The binder, a nanobody, covers a patch of strands and loops on UPF0235 protein ENI68_04025 from Gammaproteobacteria, along with the protein's N-terminal tail and the edge of a helix. All structures and binding outcomes here are computed, not measured.

Target: MTGATFYYWQGKTLVLRLHVQPRASRDEFCGLYGDSLKVRITAPPADGKANRHLRKYLATVFQVPTSRVNLLRGASSRSKQFTIENPRQLPGAIQPPNLKPRA

Starting binder: EVQLLESGGGEVQPGGSLRLSCAASGFTVSSSYMSWYRQAPGKQREWVSTIESNGNINYAESVKGRFTISRDNAKNTLYLQMSSLRAEDTAVYYCAKLDFNGGPLTFDIKTYWGQGTLVTVKP

This is the structural model for those sequences.
Amino acid sequence: MTGATFYYWQGKTLVLRLHVQPRASRDEFCGLYGDSLKVRITAPPADGKANRHLRKYLATVFQVPTSRVNLLRGASSRSKQFTIENPRQLPGAIQPPNLKPRA
Amino acid sequence: EVQLLESGGGEVQPGGSLRLSCAASGFTVSSSYMSWYRQAPGKQREWVSTIESNGNINYAESVKGRFTISRDNAKNTLYLQMSSLRAEDTAVYYCAKLDFNGGPLTFDIKTYWGQGTLVTVKP
């Protein structure tokens, strides 16, 4: 048990809670904020640019096509939730889905 | 050596109050990312509240307005003041220190846990 609350699984789909800081000097995961993962991105905050940038960035991190990364909540908020369908790579702090092994 | 020791748990009637303490050693609470978690029997451990090194405070929705996180720098101690307690607040409460290491393509979290203190809200 890692104690992390910024993600959960719906089957093979990862749901991430993010706190987003736009207009940063580089894209990076930089901390925790309550029940969210803090992420800095270079994109400006306006008119979906941050959301489109995040889709591409998360697709790279989790090694999936961009079409498998979708904004679930928070289109105009710094507090966002994204879904990542069947991620091929997980950062070390994310445990794989709790699919039961065969006895 | 990071060590966390929770105390202050016990039995309480619905609507009652308790204050939990977490005495820390081996690090400075005021410069750390400190959280309370709880785990009811048969349930997953869930986040309750966080105080960040810069003093920012956040609460889980289920406890907002009822619980207050704080710290005492002189005693190097984290607190959770719980009020208006309900049966669903019954759990073992854990103090945690979270060390975050991040970057552009990955991140990791090292979590240090206390042993927990039991809070029972009687039906």

Numbering runs sequentially along each chain, not by an antibody scheme. Initially, the binder's CDR3 lies across target Phe29 to Leu32 and reaches the target loop at Pro91 to Ala93. CDR1 and CDR2 sit near target Gly34, and the framework meets the tail. Each mutant is made from the current lead, beginning with this binder.

## Mutant 1

Phe100Gln, Thr106Ser and Thr111Asn all fall in CDR3. Phe100 rests on target Phe29, Cys30, Gly31, Leu32 and Leu37, Thr106 grazes the surface, and Thr111 hydrogen-bonds to the backbone of target Thr2.

This binder is predicted to engage the target far less tightly than the current lead. No reliable pose emerges. Replacing a well-packed ring with a polar amide is the likeliest cause, though that change is not isolated.

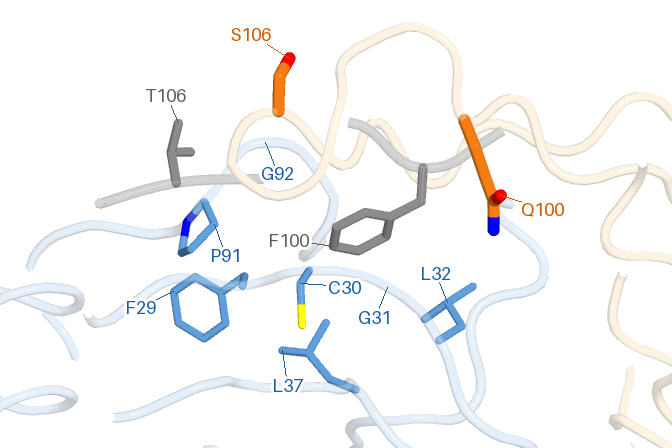
Phe100Gln and Thr106Ser are laid onto the earlier pose near target Phe29, Leu32 and Pro91, with old side chains gray, new ones orange and target residues blue. Here and below, any dashes link polar atoms that lie close in one sampled model; the text follows the consensus of the predictions, so the two can differ.

## Mutant 2

Leu98Phe, Thr106Tyr and Phe107Leu also alter CDR3. Leu98 touches target Leu32, and Thr106 is peripheral. Phe107 sits in a hydrophobic pocket of target Phe6, Phe29, Leu37, Pro91, Ala93 and Ile94.

The modelled result is unfavorable. Phe98 keeps its partner, Tyr106 adds little, and Leu107 loses target Pro91 and Ile94. Binder Glu52 gains a salt bridge to target Lys38, but framework Tyr37 and Trp47 let go of the tail, suggesting a costly shift in seating.

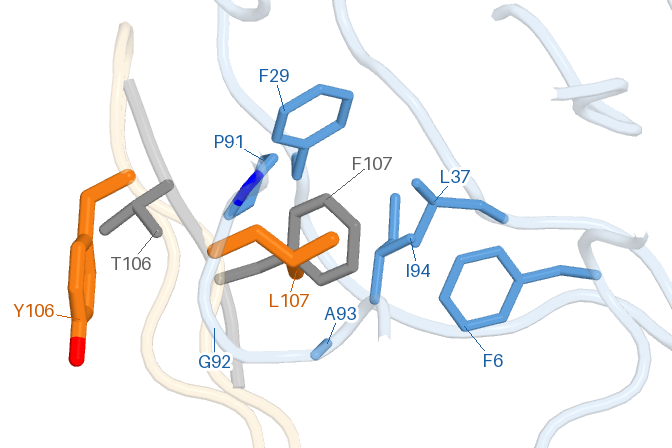
Phe107Leu and Thr106Tyr are shown with target Phe6, Phe29 and Pro91.

## Mutant 3

Phe107Leu comes alone. Besides filling the pocket, Phe107 forms backbone hydrogen bonds with target Gly92 and Ala93.

Essentially no effect on affinity is expected, and the lead stays. Leu107 retains those bonds and the same pocket partners, so an aromatic ring seems unnecessary. The previous loss probably involves the other mutations.

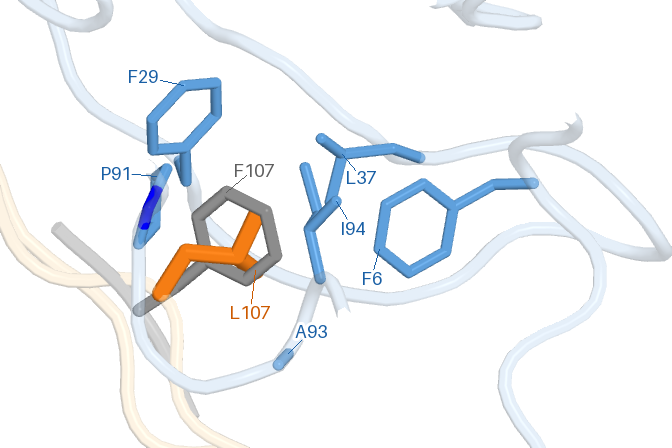
Phe107Leu is shown among target Phe6, Phe29, Leu37 and Ile94.

## Mutant 4

Glu52Ser in CDR2 joins Pro104Ala and Phe107Tyr in CDR3. Glu52 skims target Leu32 to Gly34, the Pro104 backbone hydrogen-bonds to target Tyr57, and Phe107 occupies the pocket.

Predicted binding is far weaker than the lead's, with no dependable pose. Burying a hydroxyl or losing proline's rigidity could be responsible, but the effects cannot be separated.

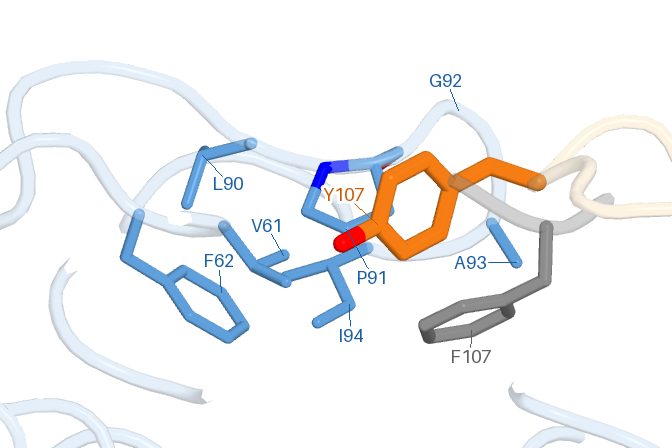
Phe107Tyr is overlaid on the earlier pose near target Val61, Phe62 and Leu90 to Ile94.

## Mutant 5

Asn58Tyr accompanies Leu98Phe and Phe107Leu. Asn58, in CDR2, lies against target Gly34, Leu98 against target Leu32, and Phe107 in the pocket.

The combination is computed to be unfavorable. Tyr58 moves to target Tyr33, Phe98 adds target Gly3, and Leu107 loses target Ile94. Binder Trp47 and Thr111 give up interactions with the tail. Since Phe107Leu alone is neutral, the extra bulk at 98, shared with mutant 2, is a plausible culprit.

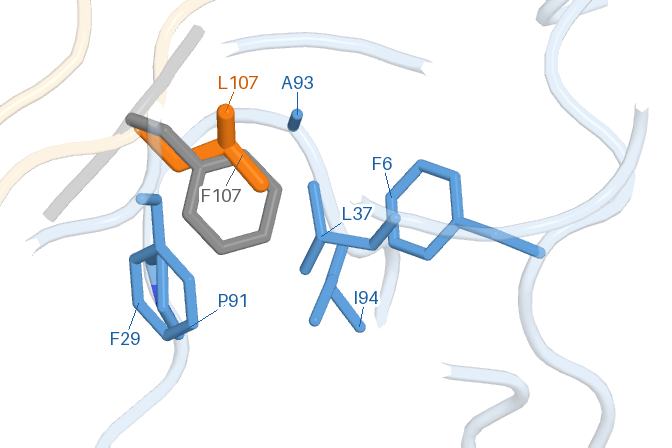
Phe107Leu is shown with target Phe29, Leu37 and Ile94.

## Mutant 6

Asn56Phe and Asn58His in CDR2 come with Phe107Val. Asn56 has no lasting contact, Asn58 touches target Gly34, and Phe107 fills the pocket.

The predicted effect on affinity is beneficial, and this becomes the current lead. Phe56 and His58 both lie against target Tyr33, with His58 still touching target Gly34. Val107 keeps the backbone bonds but loses target Phe6 and Ile94, while binder Leu105 gains target Val61. Ring packing around the target tyrosine may explain the gain, although no mutation is isolated.

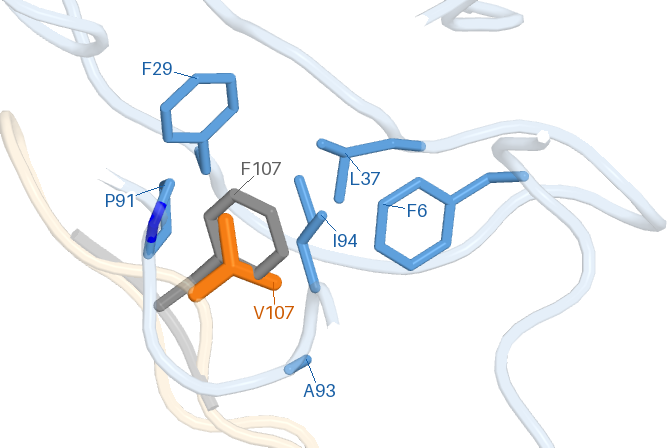
Phe107Val is shown among target Phe6, Phe29, Leu37 and Ala93.

## Mutant 7

Val107Leu lengthens a side chain that touches target Phe29, Leu37, Pro91 and Ala93.

This binder is predicted to hold about as tightly as the current lead, so valine stays. Leucine recovers target Phe6 and Ile94, which suggests that filling the pocket further brings little benefit.

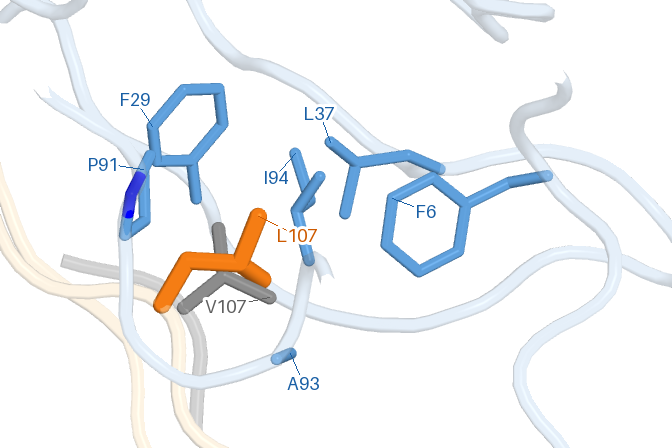
Val107Leu is shown with target Phe6, Phe29 and Ile94.

## Mutant 8

Gly102Leu, Thr106Asn and Thr111Ile change lightly engaged CDR3 positions. In this lead, Gly102 and Thr106 brush target Phe29, and Thr111 brushes target Gly3.

The modelled outcome is strongly unfavorable. Leu102 settles on target Phe29 to Gly31, while the other two remain marginal. Binder Tyr33 switches its hydrogen bond from target Gly34 to Leu32, and binder Tyr37 loses its bond to target Gly3. The added packing may displace the binder.

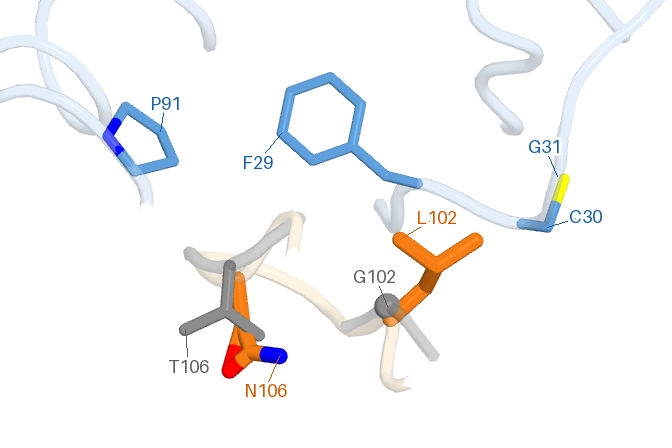
Gly102Leu and Thr106Asn are shown with target Phe29 to Gly31 and Pro91.

## Mutant 9

Glu52Pro, Gly102Glu and Val107Trp arrive together. Glu52 grazes target Leu32, Tyr33 and Lys38, Gly102 grazes target Phe29, and Val107 sits in the pocket.

The expected effect on affinity is severely detrimental, and the binder cannot be placed reliably. Tryptophan may overfill the pocket, and adding proline or removing glycine may distort the loops.

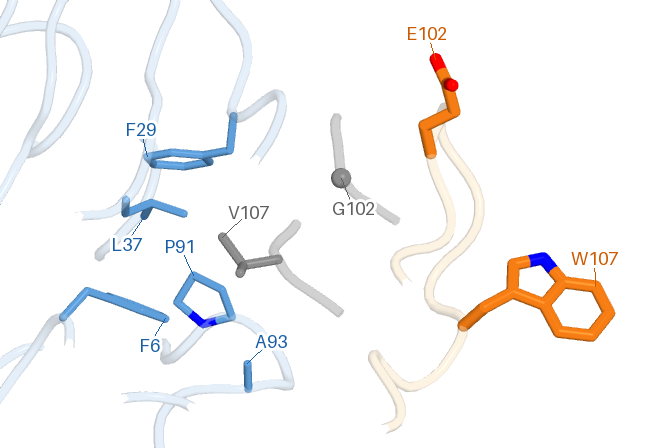
Val107Trp and Gly102Glu are laid onto the earlier pose near target Phe6, Phe29 and Leu37.

## Mutant 10

Gly103Arg replaces a CDR3 glycine whose backbone hydrogen-bonds to that of target Phe29.

The mutant is predicted to bind far less tightly than the lead and finds no convincing pose. This single change is enough, probably because the close backbone pairing needs glycine's small size or conformational freedom.

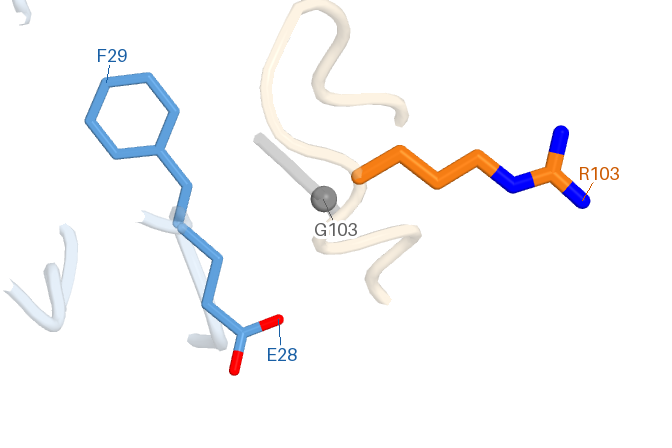
Gly103Arg is shown beside target Glu28 and Phe29.

## Mutant 11

Tyr33Val and Gly102Thr join Gly103Arg. Binder Tyr33, in CDR1, leans on target Leu32 and hydrogen-bonds to the target Gly34 backbone. Both glycines adjoin target Phe29.

The set is computed to be highly unfavorable. Thr102 meets target Phe29 and Cys30, but binder Phe100 loses both. Val33 makes no stable contact, and Arg103 lacks the backbone bond. Packing at 102 appears to be a poor substitute for these interactions.

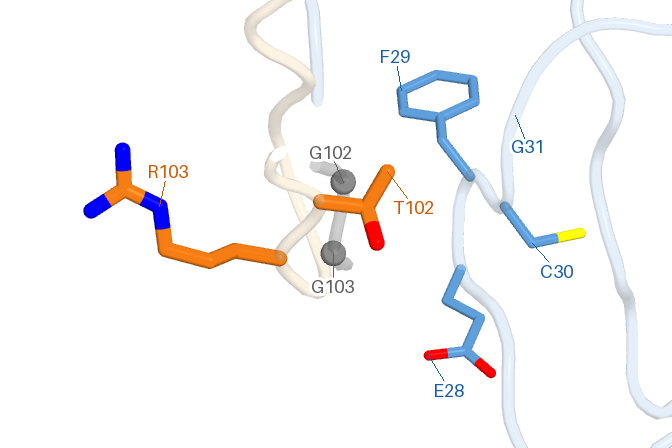
Gly102Thr and Gly103Arg are shown along target Glu28 to Gly31.

## Mutant 12

Tyr33Arg alone replaces the binder ring that contacts target Leu32 and Gly34.

Predicted affinity falls sharply. Arg33 still touches target Leu32 and hydrogen-bonds to both residues' backbones, so the contacts do not explain the loss. Partly burying a flexible, charged side chain may be the cost.

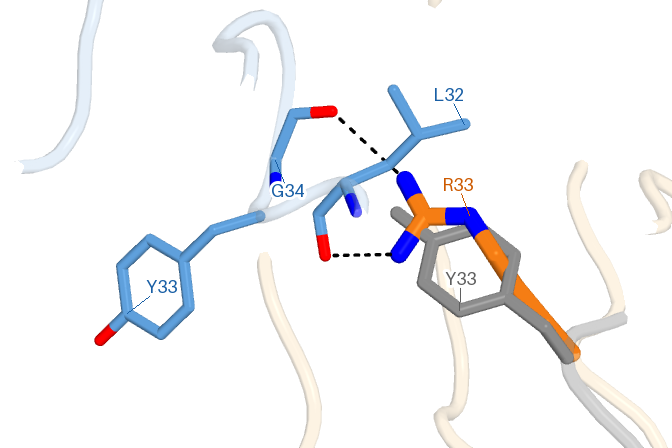
Binder Tyr33Arg is shown with target Leu32, Tyr33 and Gly34.

## Mutant 13

Ile109Leu moves the branch point of a CDR3 side chain resting on target Leu32 and Ala93.

This binder is predicted to engage more tightly than the current lead and replaces it. Leu109 now lies on target Gly3 and Ala4. Binder Tyr37 gains target Thr5, and binder Thr111 both contacts target Gly3 and hydrogen-bonds to its backbone. Leucine's shape apparently lets the tail settle more closely.

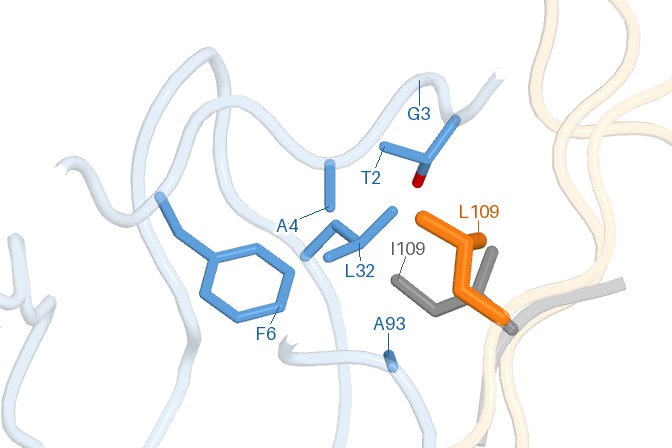
Ile109Leu is shown with target Gly3, Ala4, Leu32 and Ala93.

## Mutant 14

His58Lys, Phe100Ser and Thr111His span the interface. His58 touches target Tyr33 and Gly34, Phe100 covers target Phe29 to Leu32 and Leu37, and Thr111 holds target Gly3.

The prediction is very unfavorable, with no trustworthy pose. As in mutant 1, a polar replacement for Phe100 is the chief suspect, though the other mutations may contribute.

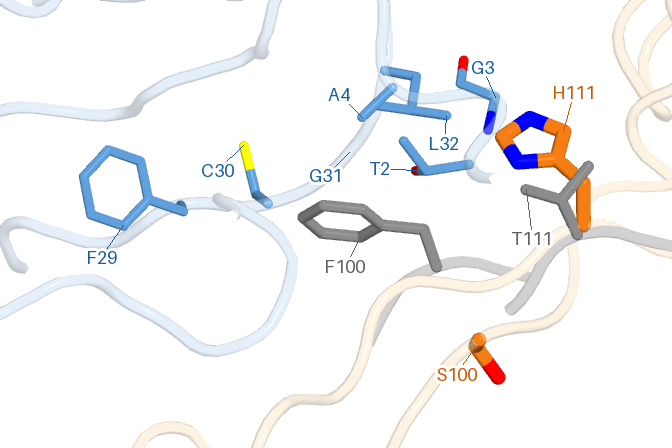
Phe100Ser and Thr111His are overlaid on the earlier pose near target Gly3, Phe29 and Leu32.

## Mutant 15

Glu52Arg, Gly103Tyr and Leu109Thr are combined. Glu52 skims target Leu32 and Tyr33, Gly103 pairs with the target Phe29 backbone, and Leu109 contacts target Gly3 and Ala4.

The computed effect on affinity is strongly detrimental, and the pose is unresolved. Losing Gly103 could suffice, but charge reversal at 52 and polarity at 109 may also matter.

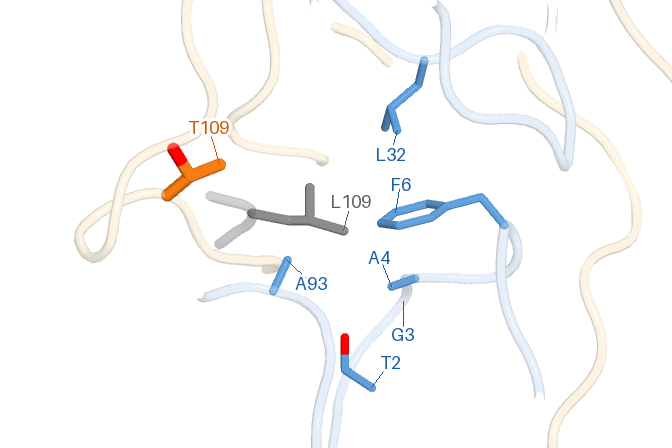
Leu109Thr is laid onto the earlier pose near target Gly3, Ala4 and Phe6.

## Mutant 16

Phe100Arg, Gly103Ala and Pro104Tyr rework the middle of CDR3. Phe100 and Gly103 hold the target strand around Phe29, while Pro104 touches target Glu28 and hydrogen-bonds to target Tyr57.

Modelled binding is far weaker than the lead's, without a credible pose. Hydrophobic packing and loop shape probably suffer together.

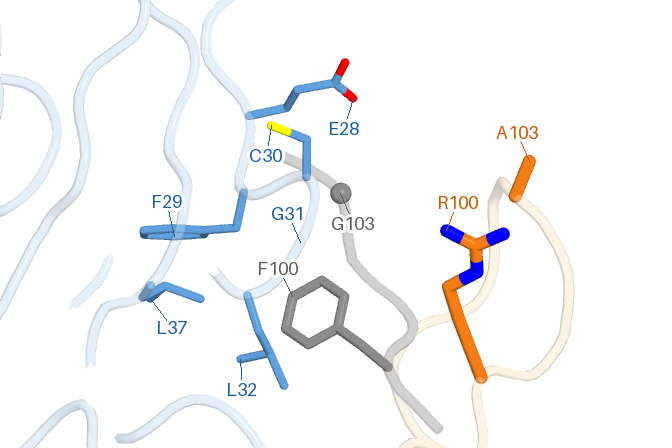
Phe100Arg and Gly103Ala are overlaid on the earlier pose near target Glu28 to Leu32 and Leu37.

## Mutant 17

His58Trp, Leu98Tyr and Thr106Tyr each introduce a larger, aromatic side chain. His58 contacts target Tyr33 and Gly34, Leu98 contacts target Leu32, and Thr106 brushes target Phe29.

The predicted result is heavily unfavorable, and no clear pose forms. Crowding at 98 would fit both earlier Leu98Phe mutants, but remains unproven.

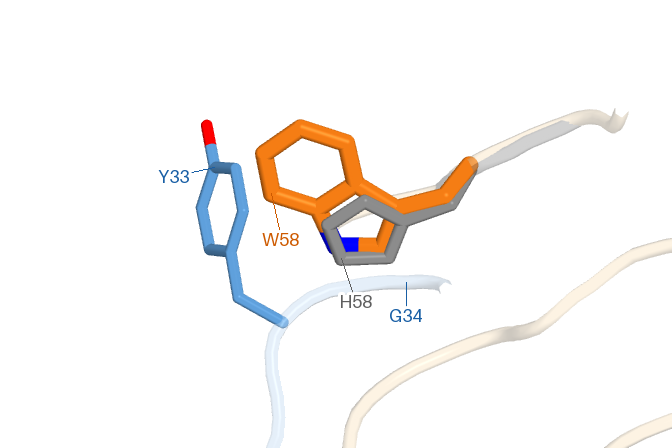
His58Trp is laid onto the earlier pose beside target Tyr33 and Gly34.

## The resulting design

The best design is mutant 13, carrying Asn56Phe, Asn58His, Phe107Val and Ile109Leu. It is predicted to bind far better than the starting binder, with a confidently modelled interface.

Final binder: EVQLLESGGGEVQPGGSLRLSCAASGFTVSSSYMSWYRQAPGKQREWVSTIESNGFIHYAESVKGRFTISRDNAKNTLYLQMSSLRAEDTAVYYCAKLDFNGGPLTVDLKTYWGQGTLVTVKP

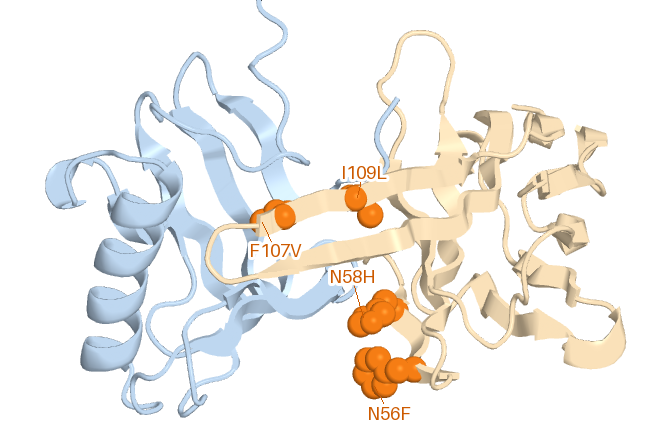
The final complex shows the target in pale blue and the binder in pale orange, with side chains that differ from the start as orange spheres.

## What this target wants

The predictions favor a CDR3 that combines hydrophobic packing with backbone hydrogen bonds. Binder Phe100 covers the target strand from Phe29 to Leu32, while Gly103 pairs with its backbone. Binder position 107 bonds to target Gly92 and Ala93 and suits a nonpolar side chain, with leucine matching both phenylalanine and valine.

Around this core, the predictions favor binder Tyr33 and Leu98 against target Leu32. Rings at binder 56 and 58 suit target Tyr33, although their benefit appears only together with Phe107Val. Leucine is preferred to isoleucine at binder 109, where it holds the target's tail alongside binder Tyr37, Thr111 and Trp113.

The clearest thing to avoid is arginine at binder 33 or 103, since each alone greatly weakens predicted binding. Less directly, combined mutations argue against polar residues at 100, aromatics at 98, tyrosine or tryptophan at 107, and replacing the glycines at 102 and 103.